The target is the phage terminase small subunit from Enterobacterales.

Target sequence: MQLSPAQRHSARIEAERLLRQQQSLDTETSLHIQIVALEKDVAAAAAIESRAERMEFKRDVLLPRWMPTAQSWLEGDSVQQNPVFAWCVVWLFDTGQFDQALDWADVAIQRGQETHKR

Starting nanobody, numbered sequentially along the chain: EVQLVESGGGLVQPGGSLRLSCAASGFTFGYSAMSWVRQAPGKGLEWIGRIQGDGNASYNPSLKSLVTISRDNSKNTLYLQMNSLRAEDTATYYCAKGYVVRDRSTGRYERRYYWGQGTTVTVSS

Predicted structure:
């Protein structure tokens, strides 16, 4: 039995709600473990004295490491504060990825997520 | 621009195994969580599981012993391994990827999904 186009659309909307709920739950349950690693990485970046080397570390190490976590928060329905997302916004600005950084900052404002300056 | 293409479906006998693939393009695959969903004939959609960009997967508890989700970020490919297949596993299998878009009428950022066209698995004796 095949669903009509309208029935397929309604089924997908329901499935998408379920997918968002599962993604939010996974993001929330893993966050406390990730905060310790995140704090070490933030400190490691701060310890780099050269501005150029610090920018390269953020671009080449920190963003690839943490973007999967930040993306999961972005795509889910979580309303919890997520410091990984917040730091990734800062690092996107710091590494010159302004279009993406501004879009993500707007999402943070929309959801009441605090972001760090610079 | 974003494309998701499932493959690997077909006819398999009960007790058999099958690996499905989802080829992805148009986005940074390694940053994105990916999901598998299936729909048996005449039934609703059933979530199978999700895998984060780093490889951590979570599963529908009722299917956890039957399926394994994996990904190869160097090939932009998502996989679903299915074992000990039964007639009730006959379904169309889809991969899905979330994204965020600004709704022009409200100005708010909304969460939506791209879906593949699906690949059909038939388990028949």
């Amino acid at each position: 039995m095949q669903l009509s186009p309208a029935q397929r659309h309604s089924a997908r909307i329901e499935a998408e709600r379920l997918l968002r709920q599962q993604q939010s739950l996974d993001t929330e349950t893993s966050l406390h473990i990730q905060i310790v690693a995140l704090e070490k990485d933030v400190a490691a970046a701060a310890a780099i004295e050269s501005r150029a080397e610090r920018m390269e570390f953020k671009r080449d190490v920190l963003l690839p490491r943490w973007m999967p976590t930040a993306q999961s928060w972005l795509e889910g329905d979580s309303v919890q504060q997520n410091p990984v997302f917040a730091w990734c916004v800062v690092w996107l600005f710091d590494t010159g990825q302004f279009d993406q950084a501004l879009d993500w900052a707007d999402v943070a404002i929309q959801r009441g997520q605090e972001t760090h300056k610079r | 621009e974003v494309q998701l293409v499932e493959s690997g479906g077909g006819l398999v006998q009960p007790g058999g195994s099958l690996r499905l693939s989802c080829a992805a393009s148009g986005f940074t695959f390694g940053y994105s969580a990916m999901s598998w969903v299936r729909q048996a004939p005449g039934k609703g959609l059933e979530w199978i599981g999700r895998i984060q960009g780093d490889g951590n997967a979570s599963y529908n508890p009722s299917l956890k012993s039957l399926v394994t989700i994996s990904r190869d970020n160097s090939k932009n490919t998502l996989y679903l391994q299915m074992n000990s297949l039964r007639a009730e596993d006959t379904a169309t299998y889809y991969c899905a990827k979330g994204y965020v878009v600004r709704d022009r009428s409200t100005g708010r950022y909304e969460r939506r999904y791209y879906w593949g066209q699906g690949t059909t698995v038939t388990v028949s004796s």

All structures and binding effects described here come from computation, not experiment.

The first variant makes the change G30S in CDR1 and is predicted to bind better, so it becomes the baseline. Serine, like glycine, only grazes target P68, which leaves the gain unexplained locally. Elsewhere, binder Y109 picks up packing against target Q110.

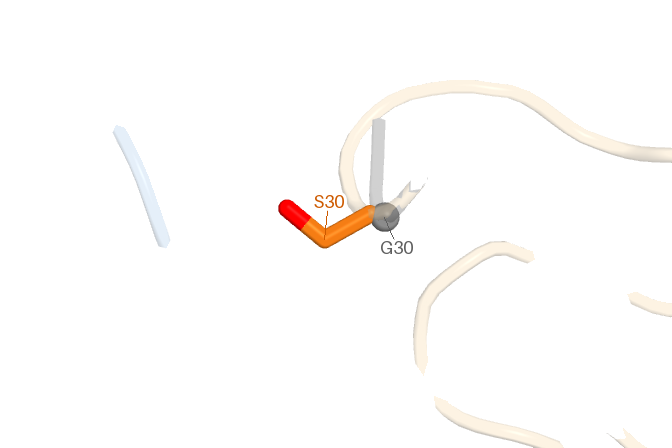
G30S, with the old side chain gray and the new one orange; target residues, blue in close-ups, are too distant to be drawn here. Dashes in these pictures mark polar contacts in a single prediction; the text counts only contacts that most of the models share.

With G53W in CDR2 and A96W in CDR3, predicted affinity falls sharply. The original residues lie just within reach of target P68 and L19, respectively, and the variant has no reliable bound structure. At least one site probably lacks room for tryptophan.

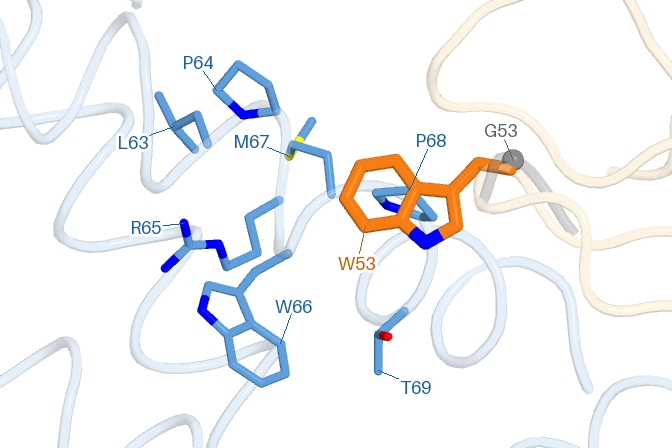
G53W laid onto the baseline pose, beside target residues L63 through T69.

Y113D, in CDR3, is predicted to be strongly deleterious. The tyrosine lies against target E16, L19 and R20 and hydrogen-bonds to Q23 and the R20 backbone. Aspartate gives up the ring and would bring negative charge near target E16, which may be why the model cannot place this variant with confidence.

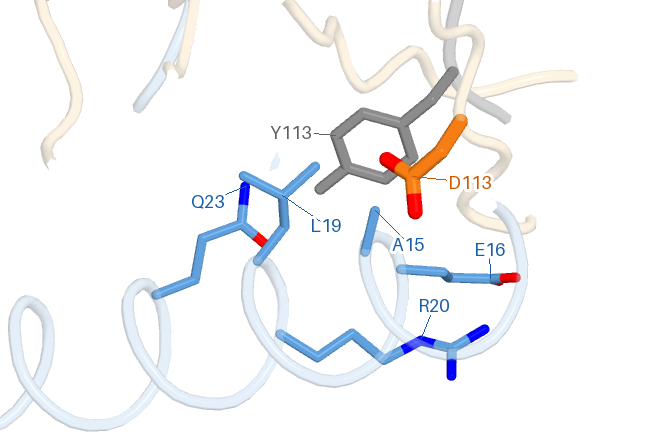
Y113D among target A15, E16, L19, R20 and Q23.

Pairing R50N in CDR2 with V100H in CDR3 makes predicted binding weaker. In the baseline, binder R50 rests on target Q23 and forms a salt bridge with D26, while binder V100 makes a hydrophobic contact with target L74. The new contacts are uncertain, and either change could be responsible.

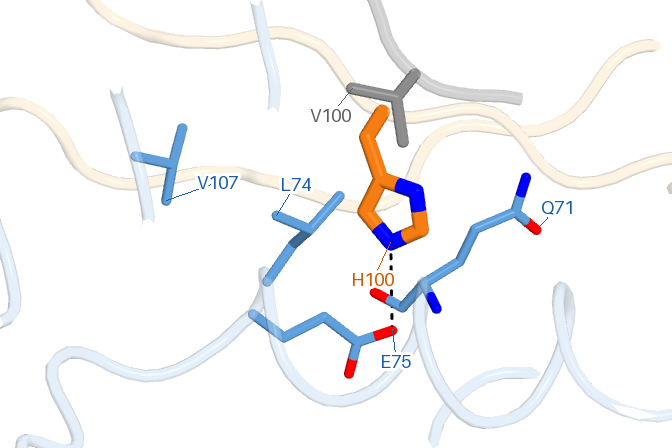
V100H with target Q71, L74, E75 and V107.

A variant combining S32G, R50K and G107R, one in each CDR, is far less likely to bind, by the model. Binder S32 makes only marginal contact, R50 pairs with target D26, and the G107 backbone hydrogen-bonds to target Q110. Lysine keeps the charge at position 50, but without a dependable pose the three effects cannot be separated.

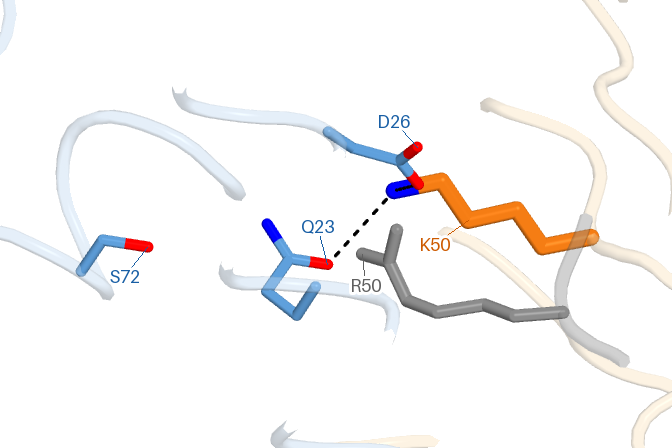
R50K near target Q23, D26 and S72.

R50Q and D54N, both in CDR2, raise predicted affinity and join the baseline. Glutamine trades the salt bridge with target D26 for a hydrogen bond and lies against both Q22 and Q23, so a positive charge appears dispensable here. Binder N54 brushes target Q34, P68 and T69, where aspartate has no steady contact. Target L19 gains binder S35 as a partner and loses W115. Neither change can be credited alone.

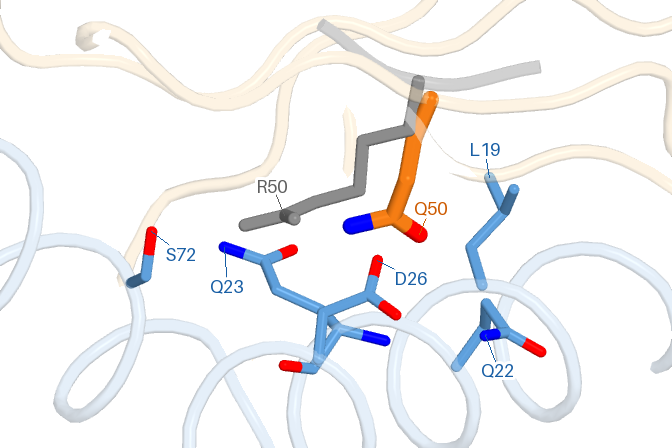
R50Q with target L19, Q22, Q23, D26 and S72.

When G53E is combined with the CDR3 changes R111S and Y113F, predicted binding is much weaker. Binder R111 lies along target R20, E75 and G76, hydrogen-bonds to the G76 backbone and forms a salt bridge with D77. Serine lacks that reach, phenylalanine lacks the tyrosine hydroxyl, and glutamate adds bulk and charge near target P68. No clear binding mode emerges to show which matters most.

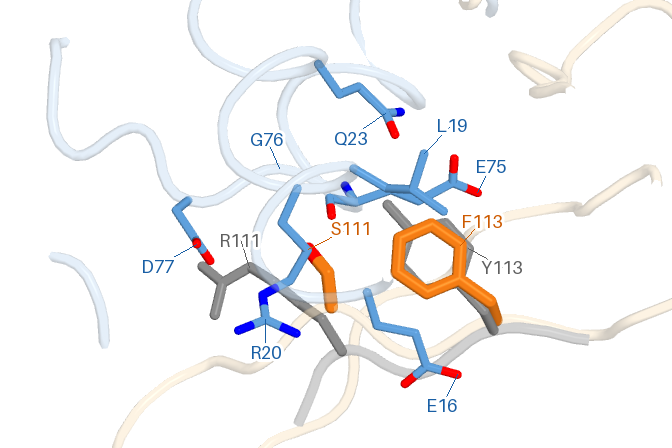
R111S and Y113F laid onto the baseline pose, with target E16, L19, R20, Q23, E75, G76 and D77.

On its own, R111L is predicted to bind far worse. Leucine cannot reproduce the arginine's bonds to target D77 and the G76 backbone, and the binder's placement becomes uncertain. A purely hydrophobic side chain seems poorly suited to this polar patch.

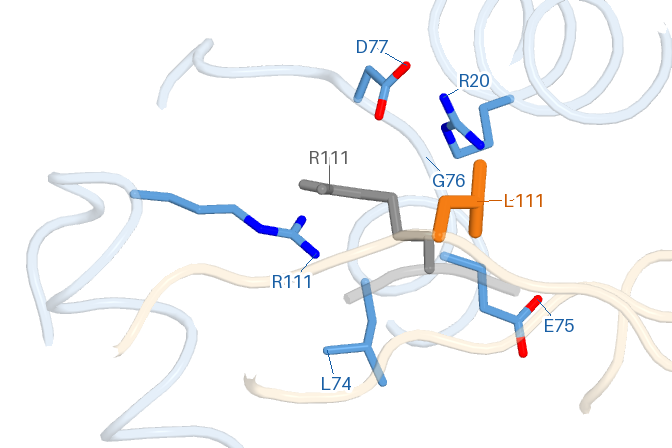
Binder R111L laid onto the baseline pose, near target R20, E75, G76, D77 and the target's own R111.

Predicted affinity drops steeply when the reversal Q50R accompanies Y109A in CDR3. Binder Y109 covers target D106, V107 and Q110, a surface too broad for alanine. Since earlier baselines accommodate R50, losing the ring is the likelier cause, though the variant yields no trustworthy structure to check.

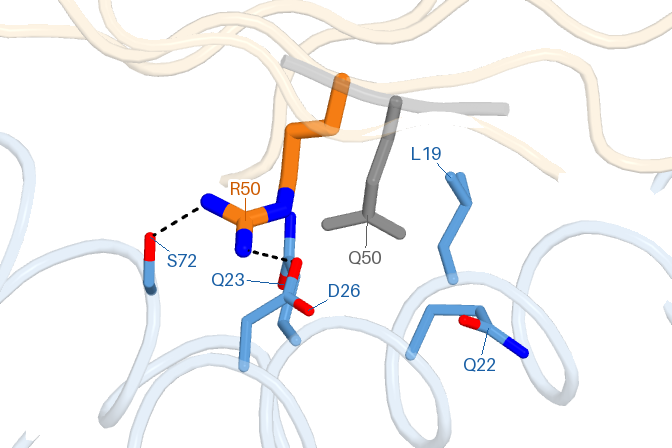
Q50R beside target L19, Q22, Q23, D26 and S72.

A33Y in CDR1 together with R111D is predicted to be highly deleterious. Binder A33 only skims target Q23, S72 and E75, and a tyrosine might crowd them. Aspartate at binder position 111 would face the acidic target residues E75 and D77. Both explanations are inferences, as the model finds no convincing complex.

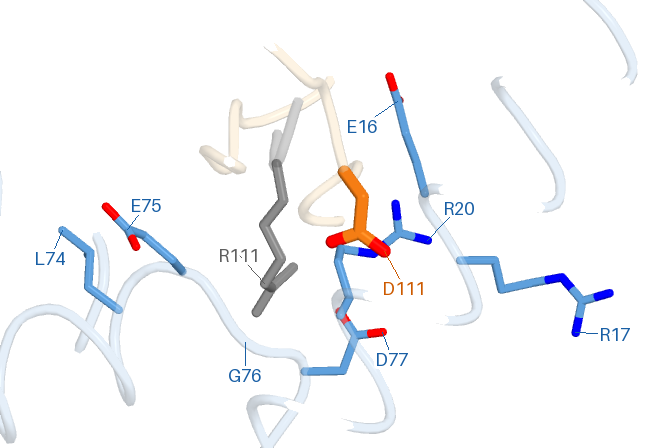
R111D laid onto the baseline pose, with target residues including R20, E75, G76 and D77.

The single change Y113K is predicted to bind worse. Lysine abandons the tyrosine's contacts on the target helix from E16 to Q23 and forms a salt bridge with target D77. The binder shifts: its Y31 leaves target P64 and picks up P68 and Q71, while its S35 and V37 lose target L19. The new ion pair apparently does not make up for the lost packing.

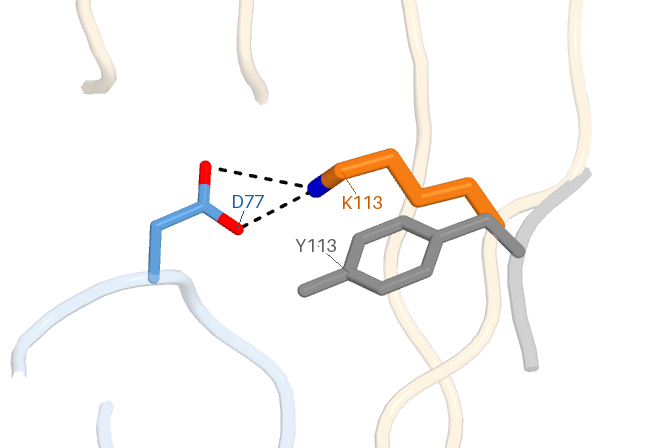
Y113K and target D77, with the baseline binder laid onto the new pose.

With R111T and Y113F, predicted binding is stronger, and this variant becomes the baseline. Threonine stays against target R20 and E75, hydrogen-bonding to the E75 backbone and, through its own backbone, to R20. The salt bridge to target D77 goes, but so does a close approach of like charges with the target's own R111. Phenylalanine keeps the packing on target E16, L19 and R20 without tyrosine's hydrogen bonds. The new bonds and reduced repulsion may outweigh the losses, although neither change is tested alone.

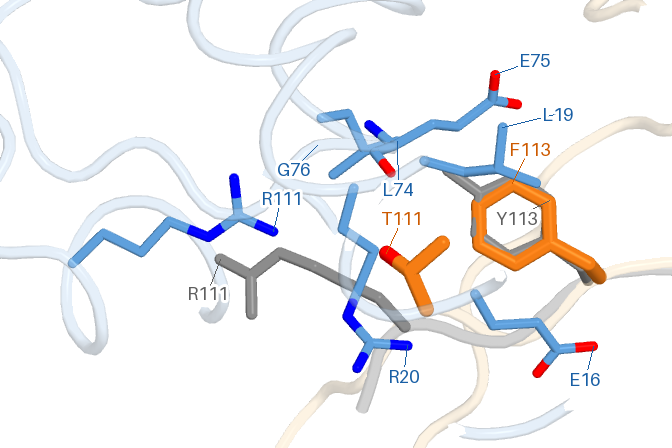
Binder R111T and Y113F with target E16, L19, R20, L74, E75, G76 and R111.

Q50T, R108N and F113Y together are predicted to be beneficial, and all three are carried forward. The restored tyrosine regains its hydrogen bonds to target Q23 and the R20 backbone. Binder T50 makes lighter contact than glutamine with target Q23 and D26, and N108 in CDR3 only grazes target Q110, where arginine packs. The hydroxyl is the most visible gain, but its share of the effect is unknown.

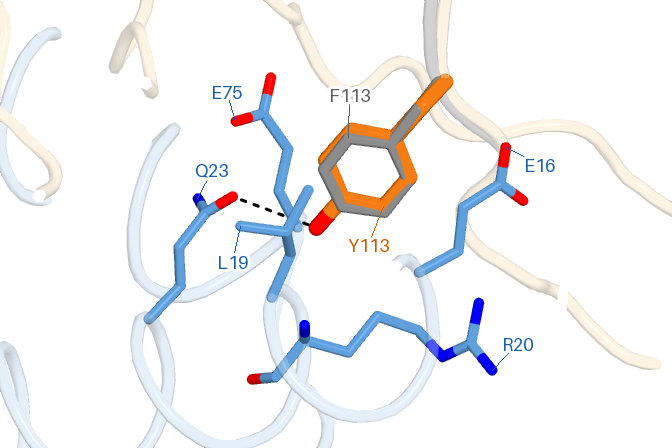
F113Y among target E16, L19, R20, Q23 and E75.

The CDR3 pair Y109L and R112E leaves the nanobody much less likely to bind, by the model. Baseline Y109 now hydrogen-bonds to target D106 as well as packing there, and leucine offers neither hydroxyl nor flat ring. Binder R112 hardly reaches target E16, but a glutamate could repel it. The predicted complex is too uncertain to distinguish these causes.

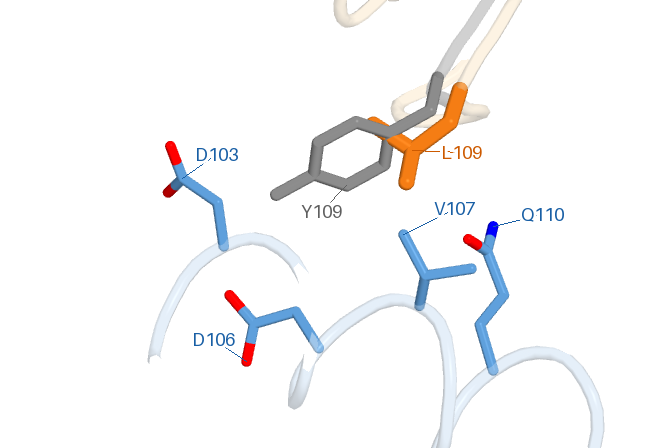
Y109L with target D103, D106, V107 and Q110.

V100Y alone lowers predicted affinity by a wide margin. Valine sits against target L74 and E75, whereas tyrosine keeps L74, reaches V107 and hydrogen-bonds to target R111. Meanwhile binder Q52, G107 and Y109 lose contacts with target S72, Q110 and D106, respectively. The larger ring seems to gain its contacts at the expense of its neighbours.

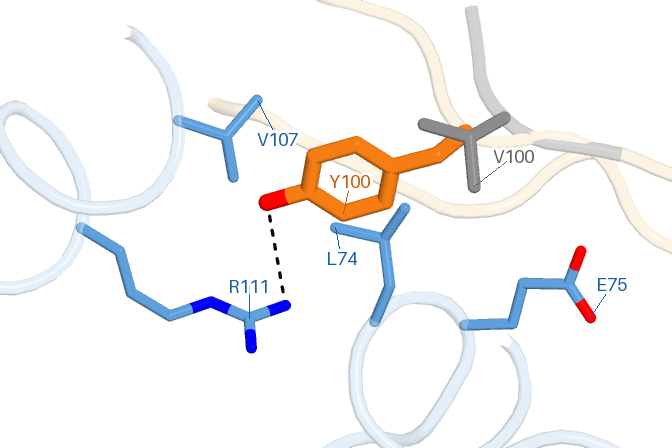
V100Y beside target L74, E75, V107 and R111.

For Y109F, T111Q and Y113F combined, predicted binding is far weaker. Both rings lose the hydroxyls available for bonding to target D106, Q23 and the R20 backbone, and glutamine is longer than the threonine seated against target R20 and E75. The variant cannot be placed reliably. F113 is tolerated in an earlier baseline, which points toward the other two changes or the combination.

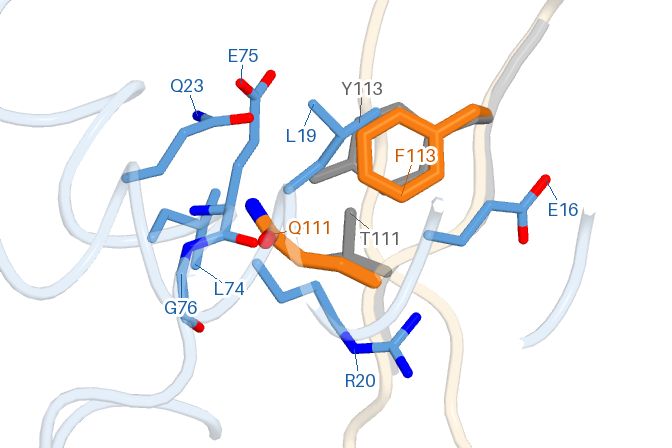
Y113F and T111Q laid onto the baseline pose, with target E16, L19, R20, Q23, L74, E75 and G76.

The best design overall is the variant made by Q50T, R108N and F113Y. It differs from the start by G30S, R50T, D54N, R108N and R111T, and is predicted to bind far better, with a confidently modelled interface.

Final sequence: EVQLVESGGGLVQPGGSLRLSCAASGFTFSYSAMSWVRQAPGKGLEWIGTIQGNGNASYNPSLKSLVTISRDNSKNTLYLQMNSLRAEDTATYYCAKGYVVRDRSTGNYETRYYWGQGTTVTVSS

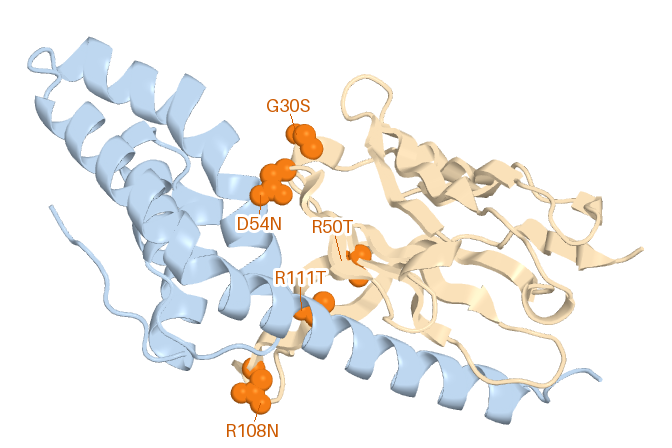
The whole final complex, with the target pale blue, the binder pale orange and side chains that differ from the start as orange spheres.

The predictions favor a binder that covers the target helix from A11 to Q23 with hydrophobic and aromatic side chains: framework V37, L45, W47 and W115, plus a ring at position 113, where tyrosine adds hydrogen bonds and phenylalanine is tolerated. Binder Y31 covers target P64, M67 and P68, while the polar Q52 and S58 meet target S72 and D26. In CDR3, the favored arrangement has a compact valine at 100 against target L74, with G107 and Y109 engaging the target helix from D106 to Q110. Binder position 111 does best with a residue that both packs and bonds to the backbone around target E75 and G76, as threonine and arginine do. Position 50 appears not to need a charge.

The predictions argue against aspartate or lysine at binder position 113, leucine at 111 and tyrosine at 100, each tested alone. Replacing Y109, enlarging A33, G53, A96 or G107, and putting serine, aspartate or glutamine at 111 also fare poorly, but only alongside other changes, so those cautions are less certain.